Student: The target is the UPF0342 protein F8154_03390, from Eubacteriales. Where does the minibinder sit on it?

Target: MNPYDYAHQLARALKNSEEYKNYKQLEEKINGNPEIKNTMNDFRRRQFEVQSAQMMGKTVEEEKITKLQELHNILMKDRIISEFMESEFRLTQMMSDIYKILGEALELDFSFGQD

Starting binder: MVEELAEAVRRKDPEAVELAEKHLRLHGEAMEGGEEEIRRYLSKPEGEQPPSVQLAGHLSFEDLMELIALAPIVKRYRRSQ

Folding the sequences together gives this model.
């Protein structure tokens, strides 16, 4: 069996996994609520900007940090949002493990954690 | 947003490579925390945690996968410096 046959089998296994199914079910609920979806996307964009600035040693205006805290409070009151974000984290862990398996076999390093 | 960073990394922009490395490290540390990190990430935002710690893991699945895919390029570039 060639690598493409195994890749198709892996893809089928991923689509049937609890991690992926849970993610897609919650994603559908989020997509059905455009206001919450837009708020979540706004939060993620702002979070990435603030986090990136802090990582590069830049001062971030306190108003931006306060706005992030406000958006986080709004989002975490919604159980569907918190479950969705958890499902994304779990699916990412699964995919990261798969990339690590492939990377070790091919001598490519996909990991960026503590060694 | 991560798409723009990824493009800059592929162009070997030194600032973009450094930023991508920091995001990869933060995300990798968050995933190693497992259930405890998920719980912390989803905890109520009383301002007792540093904002950077509270922000770990808030990227979408698609953005995280794009970031992880950059890891070999980032590591190779950083070793050559």
């Amino acid at each position: 069996m060639n690598p493409y046959d195994y890749a198709h089998q892996l893809a089928r296994a991923l689509k049937n996994s609890e991690e992926y199914k849970n993610y897609k079910q919650l994603e559908e609920k989020i997509n059905g609520n455009p206001e919450i979806k837009n708020t979540m996307n706004d939060f993620r964009r702002r979070q990435f900007e603030v986090q990136s600035a802090q990582m590069m040693g830049k001062t971030v205006e306190e108003e931006k940090i306060t706005k992030l805290q406000e958006l986080h409070n709004i989002l975490m009151k919604d159980r569907i949002i918190s479950e969705f974000m958890e499902s994304e984290f779990r699916l990412t862990q699964m995919m990261s493990d798969i990339y690590k398996i492939l990377g070790e076999a091919l001598e490519l390093d996909f990991s960026f954690g503590q060694d | 947003m991560v798409e723009e960073l990824a493009e800059a990394v592929r162009r070997k922009d030194p600032e973009a490579v450094e930023l991508a490395e920091k995001h990869l490290r933060l995300h990798g540390e968050a995933m190693e925390g497992g259930e405890e990190e998920i719980r912390r990430y989803l905890s109520k935002p009383e301002g007792e945690q540093p904002p950077s710690v509270q922000l770990a893991g808030h990227l979408s699945f698609e953005d995280l996968m794009e970031l992880i895919a950059l890891a070999p390029i980032v590591k190779r570039y950083r070793r050559s410096q």

Tutor: Across helices rich in methionine and aromatic residues, and against a loop near the C-terminus. Every structure here, and every gain, loss or tie in binding, is computed rather than measured. Each step mutates the parent sequence, the best binder so far. Mutated residues are the binder's, and the residues they touch are the target's.

Student: Binder E21 touches target F112, while F61 nestles among Y23, E88, L91, T92 and M95. Would E21V with F61W tighten or loosen the grip?

Tutor: Loosen it greatly, by prediction. V21 leaves F112, W61 loses Y23 and T92, and the binder shifts. Tryptophan may be too bulky here, though either mutation could be responsible.

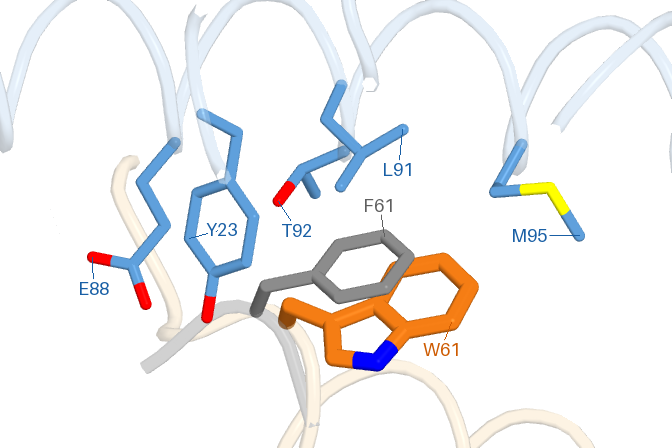
F61W beside target Y23, E88, L91, T92 and M95, with the old side chain gray, the new one orange and target residues blue. Here and below, any dashes link polar atoms that lie close in one sampled model; the text goes by what most predictions agree on, which may be fewer bonds.

Student: V2 rests on F48, and A71 on F110 and F112. Is V2K with A71L neutral for binding?

Tutor: No, it's predicted to be very detrimental. Both keep their partners, but binder M1 loses R44 and R45. Those arginines may repel the lysine, or leucine may crowd the target's loop.

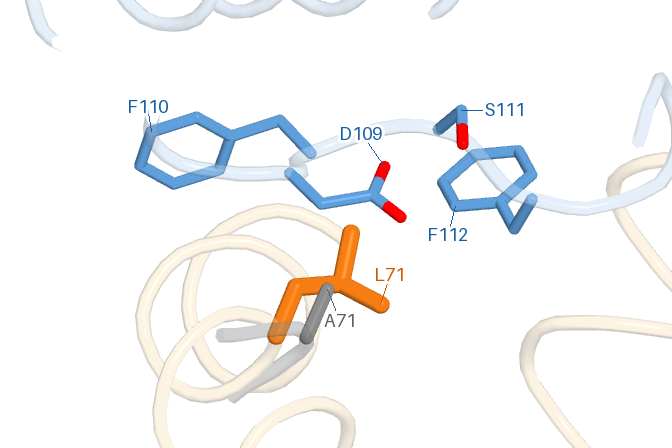
A71L beside target F110 and F112.

Student: P51 has no steady partner, and L64 touches T92. Would P51H with L64D make a stronger or weaker binder?

Tutor: Neither; the prediction is comparable to before. H51 grazes I65, and D64 stays on T92. A new salt bridge from binder E32 to target K100 might offset the cost of replacing leucine with a charge.

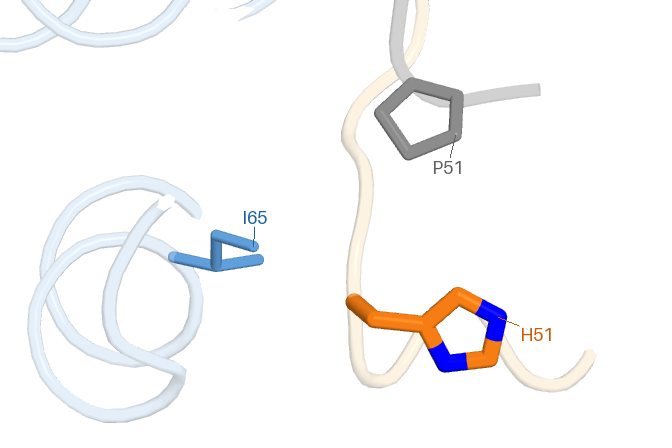
P51H near target I65, with the old binder overlaid on the new pose.

Student: G28 skims F112 and G113, and F61 fills the pocket by Y23. Would G28N with F61I tighten or loosen the hold?

Tutor: Neither, the predictions suggest. N28 settles on G113. I61 keeps Y23, E88 and L91 but gives up T92 and M95, so a smaller hydrophobic residue seems tolerable in this pairing.

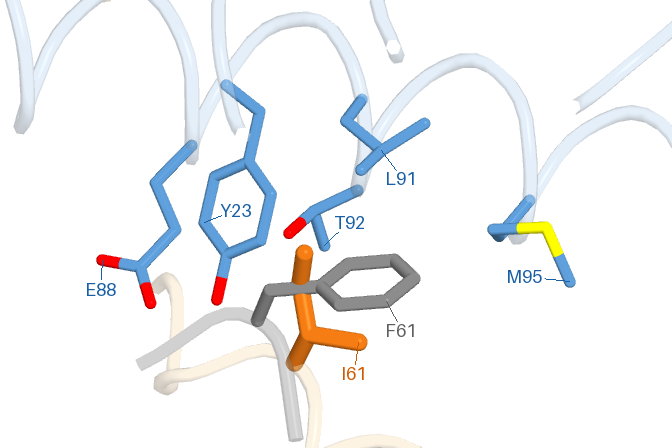
F61I beside target Y23, E88, L91, T92 and M95.

Student: E15 touches M56, and M65 touches M95 and Y99. Is E15W with M65L a neutral change?

Tutor: Yes, neutral as modelled. Both retain those contacts. Leucine plausibly does methionine's hydrophobic job, while the larger tryptophan finds no extra partner.

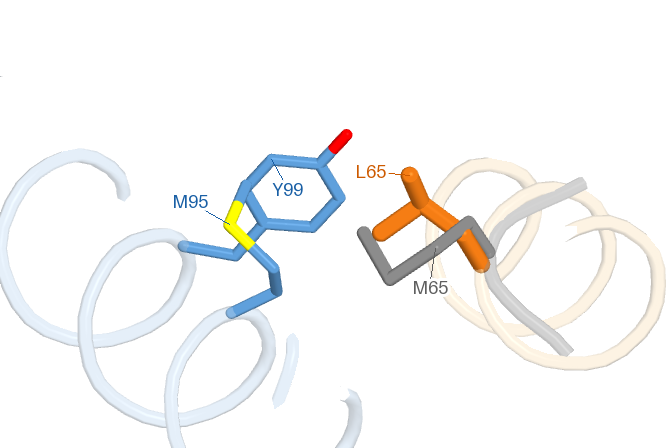
M65L beside target M95 and Y99.

Student: G28 only skims the target's loop, and I38 touches F89. With G28A and I38F, is the binder stronger or weaker?

Tutor: Stronger, by prediction, and both enter the parent sequence. A28 rests on F112, and F38 spans M85, E86 and F89. Alanine may steady its helix while the ring covers more surface, but their contributions aren't separated.

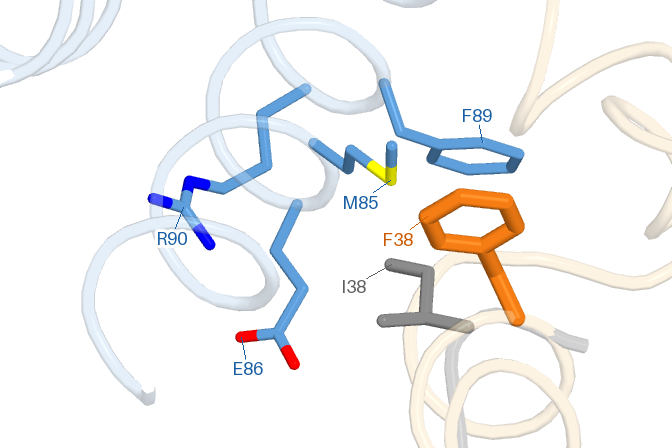
I38F beside target M85, E86, F89 and R90.

Student: Q54 and H58 both hydrogen-bond to Q51, and H58 also touches R44, Q47 and F48. Would Q54T with H58W tighten or loosen the grip?

Tutor: Loosen it, in the model. T54 meets Q47, and W58 reaches F43, M76 and M85, but both bonds to Q51 disappear. The added bulk apparently fails to repay what it displaces.

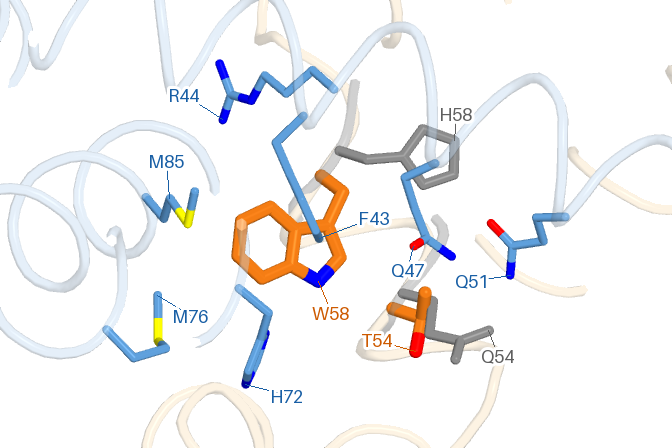
H58W and Q54T among target F43, R44, Q47, Q51, M76 and M85.

Student: E46 hydrogen-bonds to Q47 and touches Q69, while H58 has its bond to Q51. Is E46L with H58A neutral?

Tutor: No, it's predicted to be beneficial, and both join the parent sequence. L46 tucks against F43, L68, Q69 and H72, while A58 touches only Q47. Leucine probably suits that partly greasy patch better than glutamate, though trimming position 58 may also help.

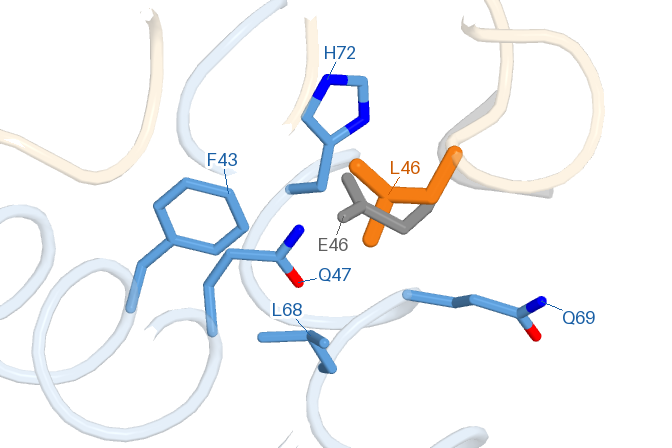
E46L among target F43, Q47, L68, Q69 and H72.

Student: R25 leans on F112. K75 touches S111 and F112 and forms a salt bridge with D109. Would you call the result of R25A with K75Y stronger or weaker?

Tutor: Neither; computed binding is comparable. Both positions lose steady contact with the target, which suggests that these interactions, even the salt bridge, contribute little.

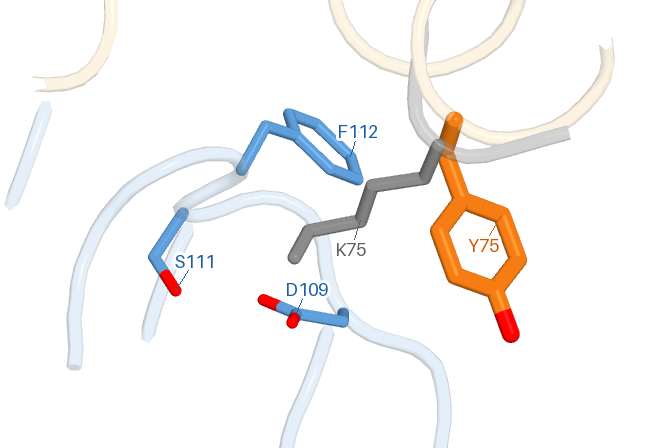
K75Y near target D109, S111 and F112.

Student: M1 lies against R44, R45 and F48, and R39 forms a salt bridge with E86. Would M1Q with R39K tighten or loosen things?

Tutor: Likely neither, by prediction. Q1 merely brushes F48, and K39 touches E86 without the bridge. Position 39 also stops crowding the like charge of target R90, which may compensate.

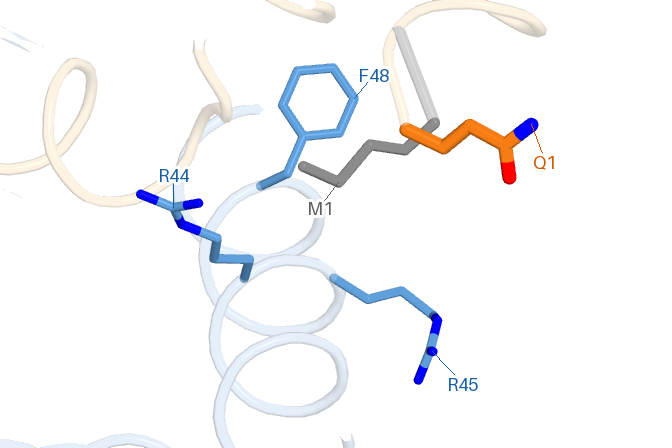
M1Q near target R44, R45 and F48.

Student: L26 touches M55, and G34 grazes F89 and Q93. Is L26Q with G34E neutral for binding?

Tutor: No, it's expected to be detrimental. Q26 stays on M55 and E34 hardly reaches F89, while binder Q54 loses its bond to Q51. A polar amide may suit methionine less well, or the binder's loop may need glycine's flexibility.

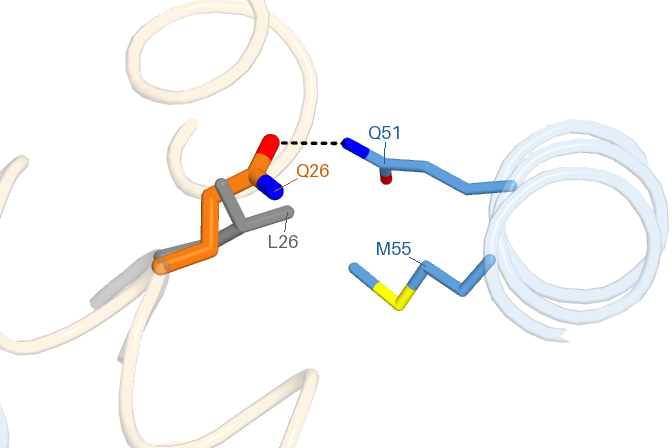
L26Q beside target Q51 and M55.

Student: A30 just reaches F89, and S60 brushes R44 and E88. Would A30W with S60Y give a stronger or weaker binder?

Tutor: Much weaker, as computed. Yet W30 lies on F89 and T92, and Y60 meets M40, R44 and F84 and hydrogen-bonds to N41. These gains don't explain the drop. Perhaps the large rings disturb the fit, since contacts elsewhere with R44, M76 and Q51 vanish.

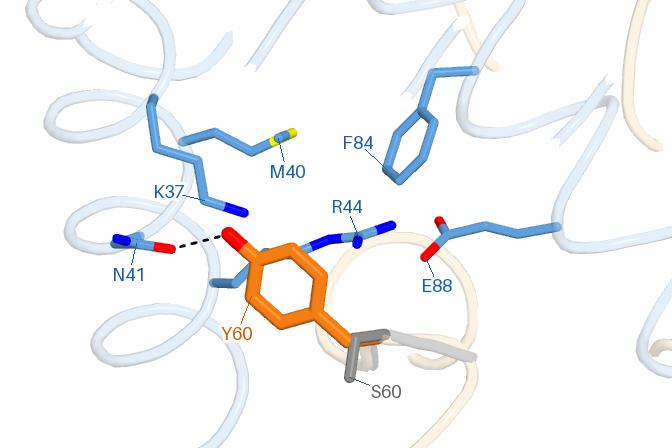
S60Y among target M40, N41, R44, F84 and E88.

Student: L24 and R25 both touch F112. Would L24F with R25K tighten or loosen the grip?

Tutor: Loosen it, the model says. F24 keeps F112, while K25 moves to G113. Binder E21, V74 and K75 lose F112 as H27 and I68 gain it, so the new ring may rearrange the packing unfavorably.

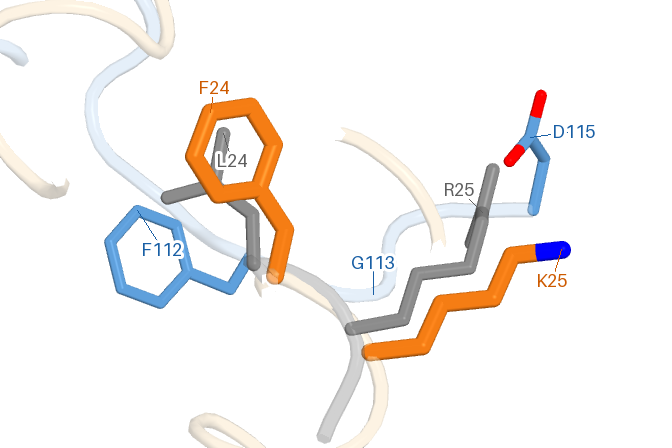
R25K and L24F near target F112, G113 and D115.

Student: F38 covers M85, E86 and F89, and F61 occupies the pocket by Y23. Is F38Y with F61Y a neutral change?

Tutor: Yes, predicted neutral. Y61 keeps all its partners, while Y38 loses M85. Preserving the rings probably preserves most of the packing, and the hydroxyls add no hydrogen bond to the target.

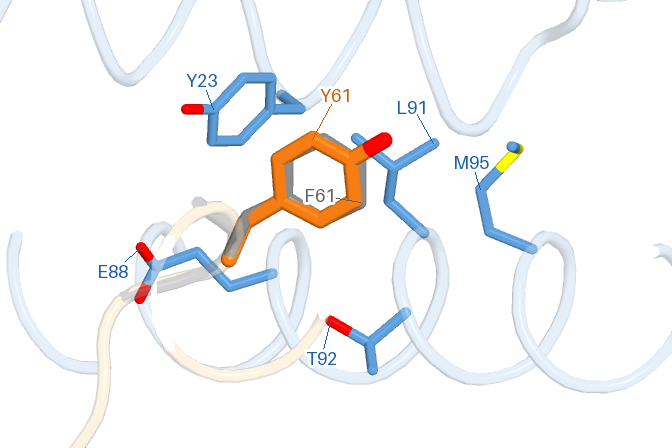
F61Y beside target Y23, E88, L91, T92 and M95.

Student: E18 touches M56, and K22 touches M55 and M56. With E18D and K22L, is binding stronger or weaker?

Tutor: Neither; it's modelled as much the same. Both lose M56, though L22 holds M55. Binder L19 still covers these methionines, which may be enough.

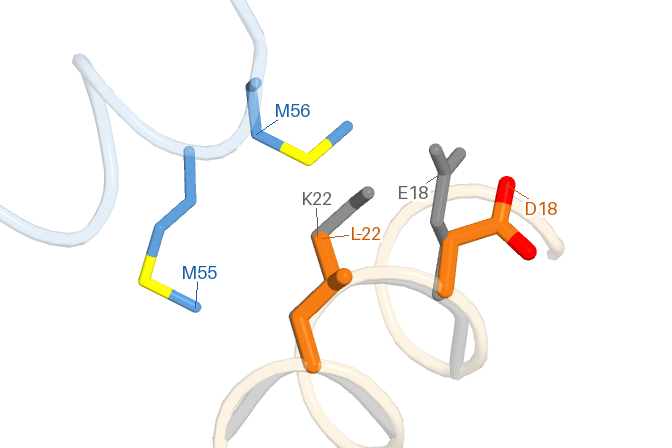
K22L and E18D near target M55 and M56.

Student: M31 lies on F89, T92 and Q93, while R78 has no regular partner. Would M31R with R78Y tighten or loosen the hold?

Tutor: Neither is expected. R31 hydrogen-bonds to Q93, touches S96 and forms a salt bridge with D97, while Y78 stays unengaged. The polar gains may just balance the packing lost on F89 and T92.

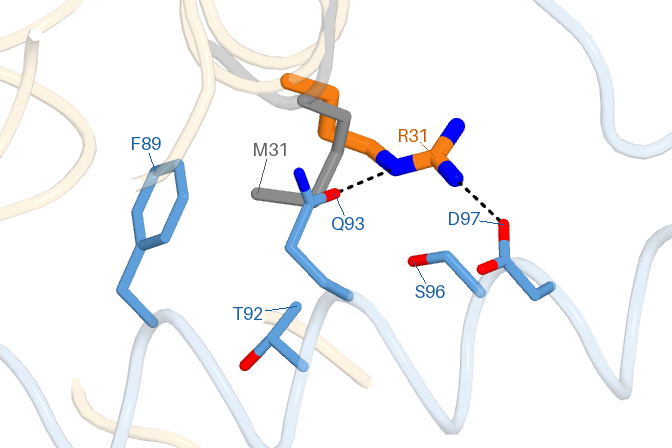
M31R among target F89, T92, Q93, S96 and D97.

Student: S43 skims H72 and M76, and L55 makes a backbone hydrogen bond to Q51. Is S43R with L55F neutral?

Tutor: Yes, according to the prediction. R43 hydrogen-bonds to S82 and the backbone of M76, but nearby target R79 may repel it. F55 keeps the backbone bond, which needs no particular side chain.

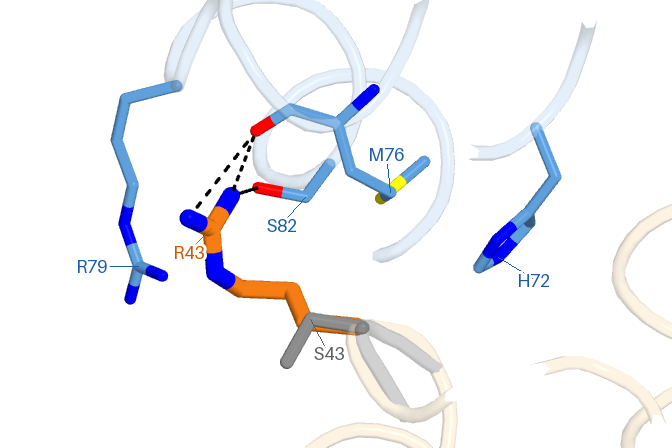
S43R near target H72, M76, R79 and S82.

Student: L24 touches F112, and L46 sits against F43, L68, Q69 and H72. Would L24F with L46H make the binder stronger or weaker?

Tutor: Weaker, as modelled. Both keep their partners, and H46 adds a hydrogen bond to Q47, but binder R25 loses F112. Both variants carrying L24F fare worse, making it a suspect, though histidine may also suit its patch less well than leucine.

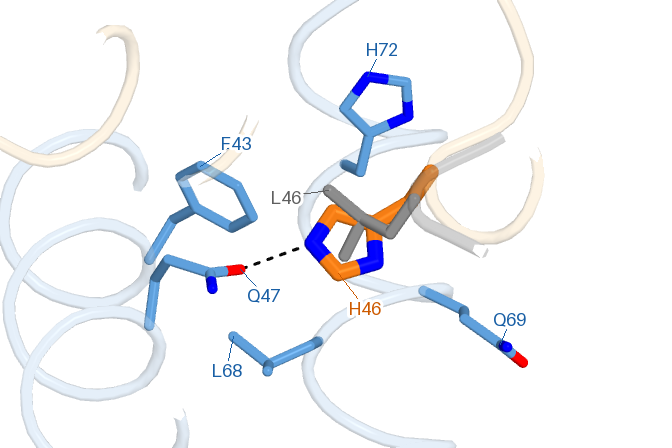
L46H among target F43, Q47, L68, Q69 and H72.

Student: M31 touches F89, T92 and Q93, and I68 touches Y99. Would M31R with I68L tighten or loosen the grip?

Tutor: Probably neither, by prediction. R31 meets Q93 and S96, here without the salt bridge, and L68 keeps Y99 and adds S96. It looks like an even exchange of contacts.

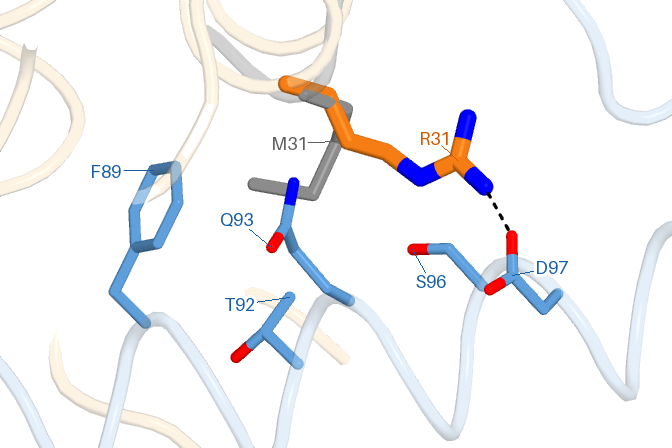
M31R beside target F89, T92, Q93, S96 and D97.

Student: Which design ranks best overall?

Tutor: The parent sequence carrying G28A, I38F, E46L and H58A. It is predicted to bind far better than the start, with a confidently modelled interface.

Final binder: MVEELAEAVRRKDPEAVELAEKHLRLHAEAMEGGEEEFRRYLSKPLGEQPPSVQLAGALSFEDLMELIALAPIVKRYRRSQ

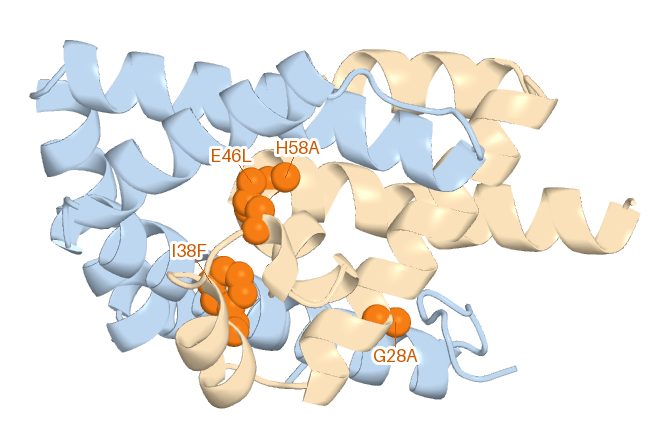
The final complex, with the target pale blue, the binder pale orange and side chains that differ from the start as orange spheres.

Student: So what does this target want from a binder?

Tutor: The predictions favor hydrophobic side chains sized to their patches. That means an aromatic ring at binder position 38 over target F89, and leucine at 46 against F43 and L68, along with alanines at 28 and 58. These arrive in pairs, so none earns sole credit.

Binder F61 fills the pocket by target Y23 and L91, where tyrosine or isoleucine also seems acceptable. Binder L19 and L26 cover target M55, binder H23 hydrogen-bonds to target S52, and binder L24 and A71 meet target F112. The salt bridges from positions 39 and 75 look dispensable, and position 31 tolerates arginine.

With the same caution about pairs, the predictions favor avoiding extra bulk at 24, 58 and 71, large rings at 30 and 60, and tryptophan at 61. They also lean against lysine at 2, and glutamine at 26 with glutamate at 34. Adding contacts seems to help only when the surrounding fit survives.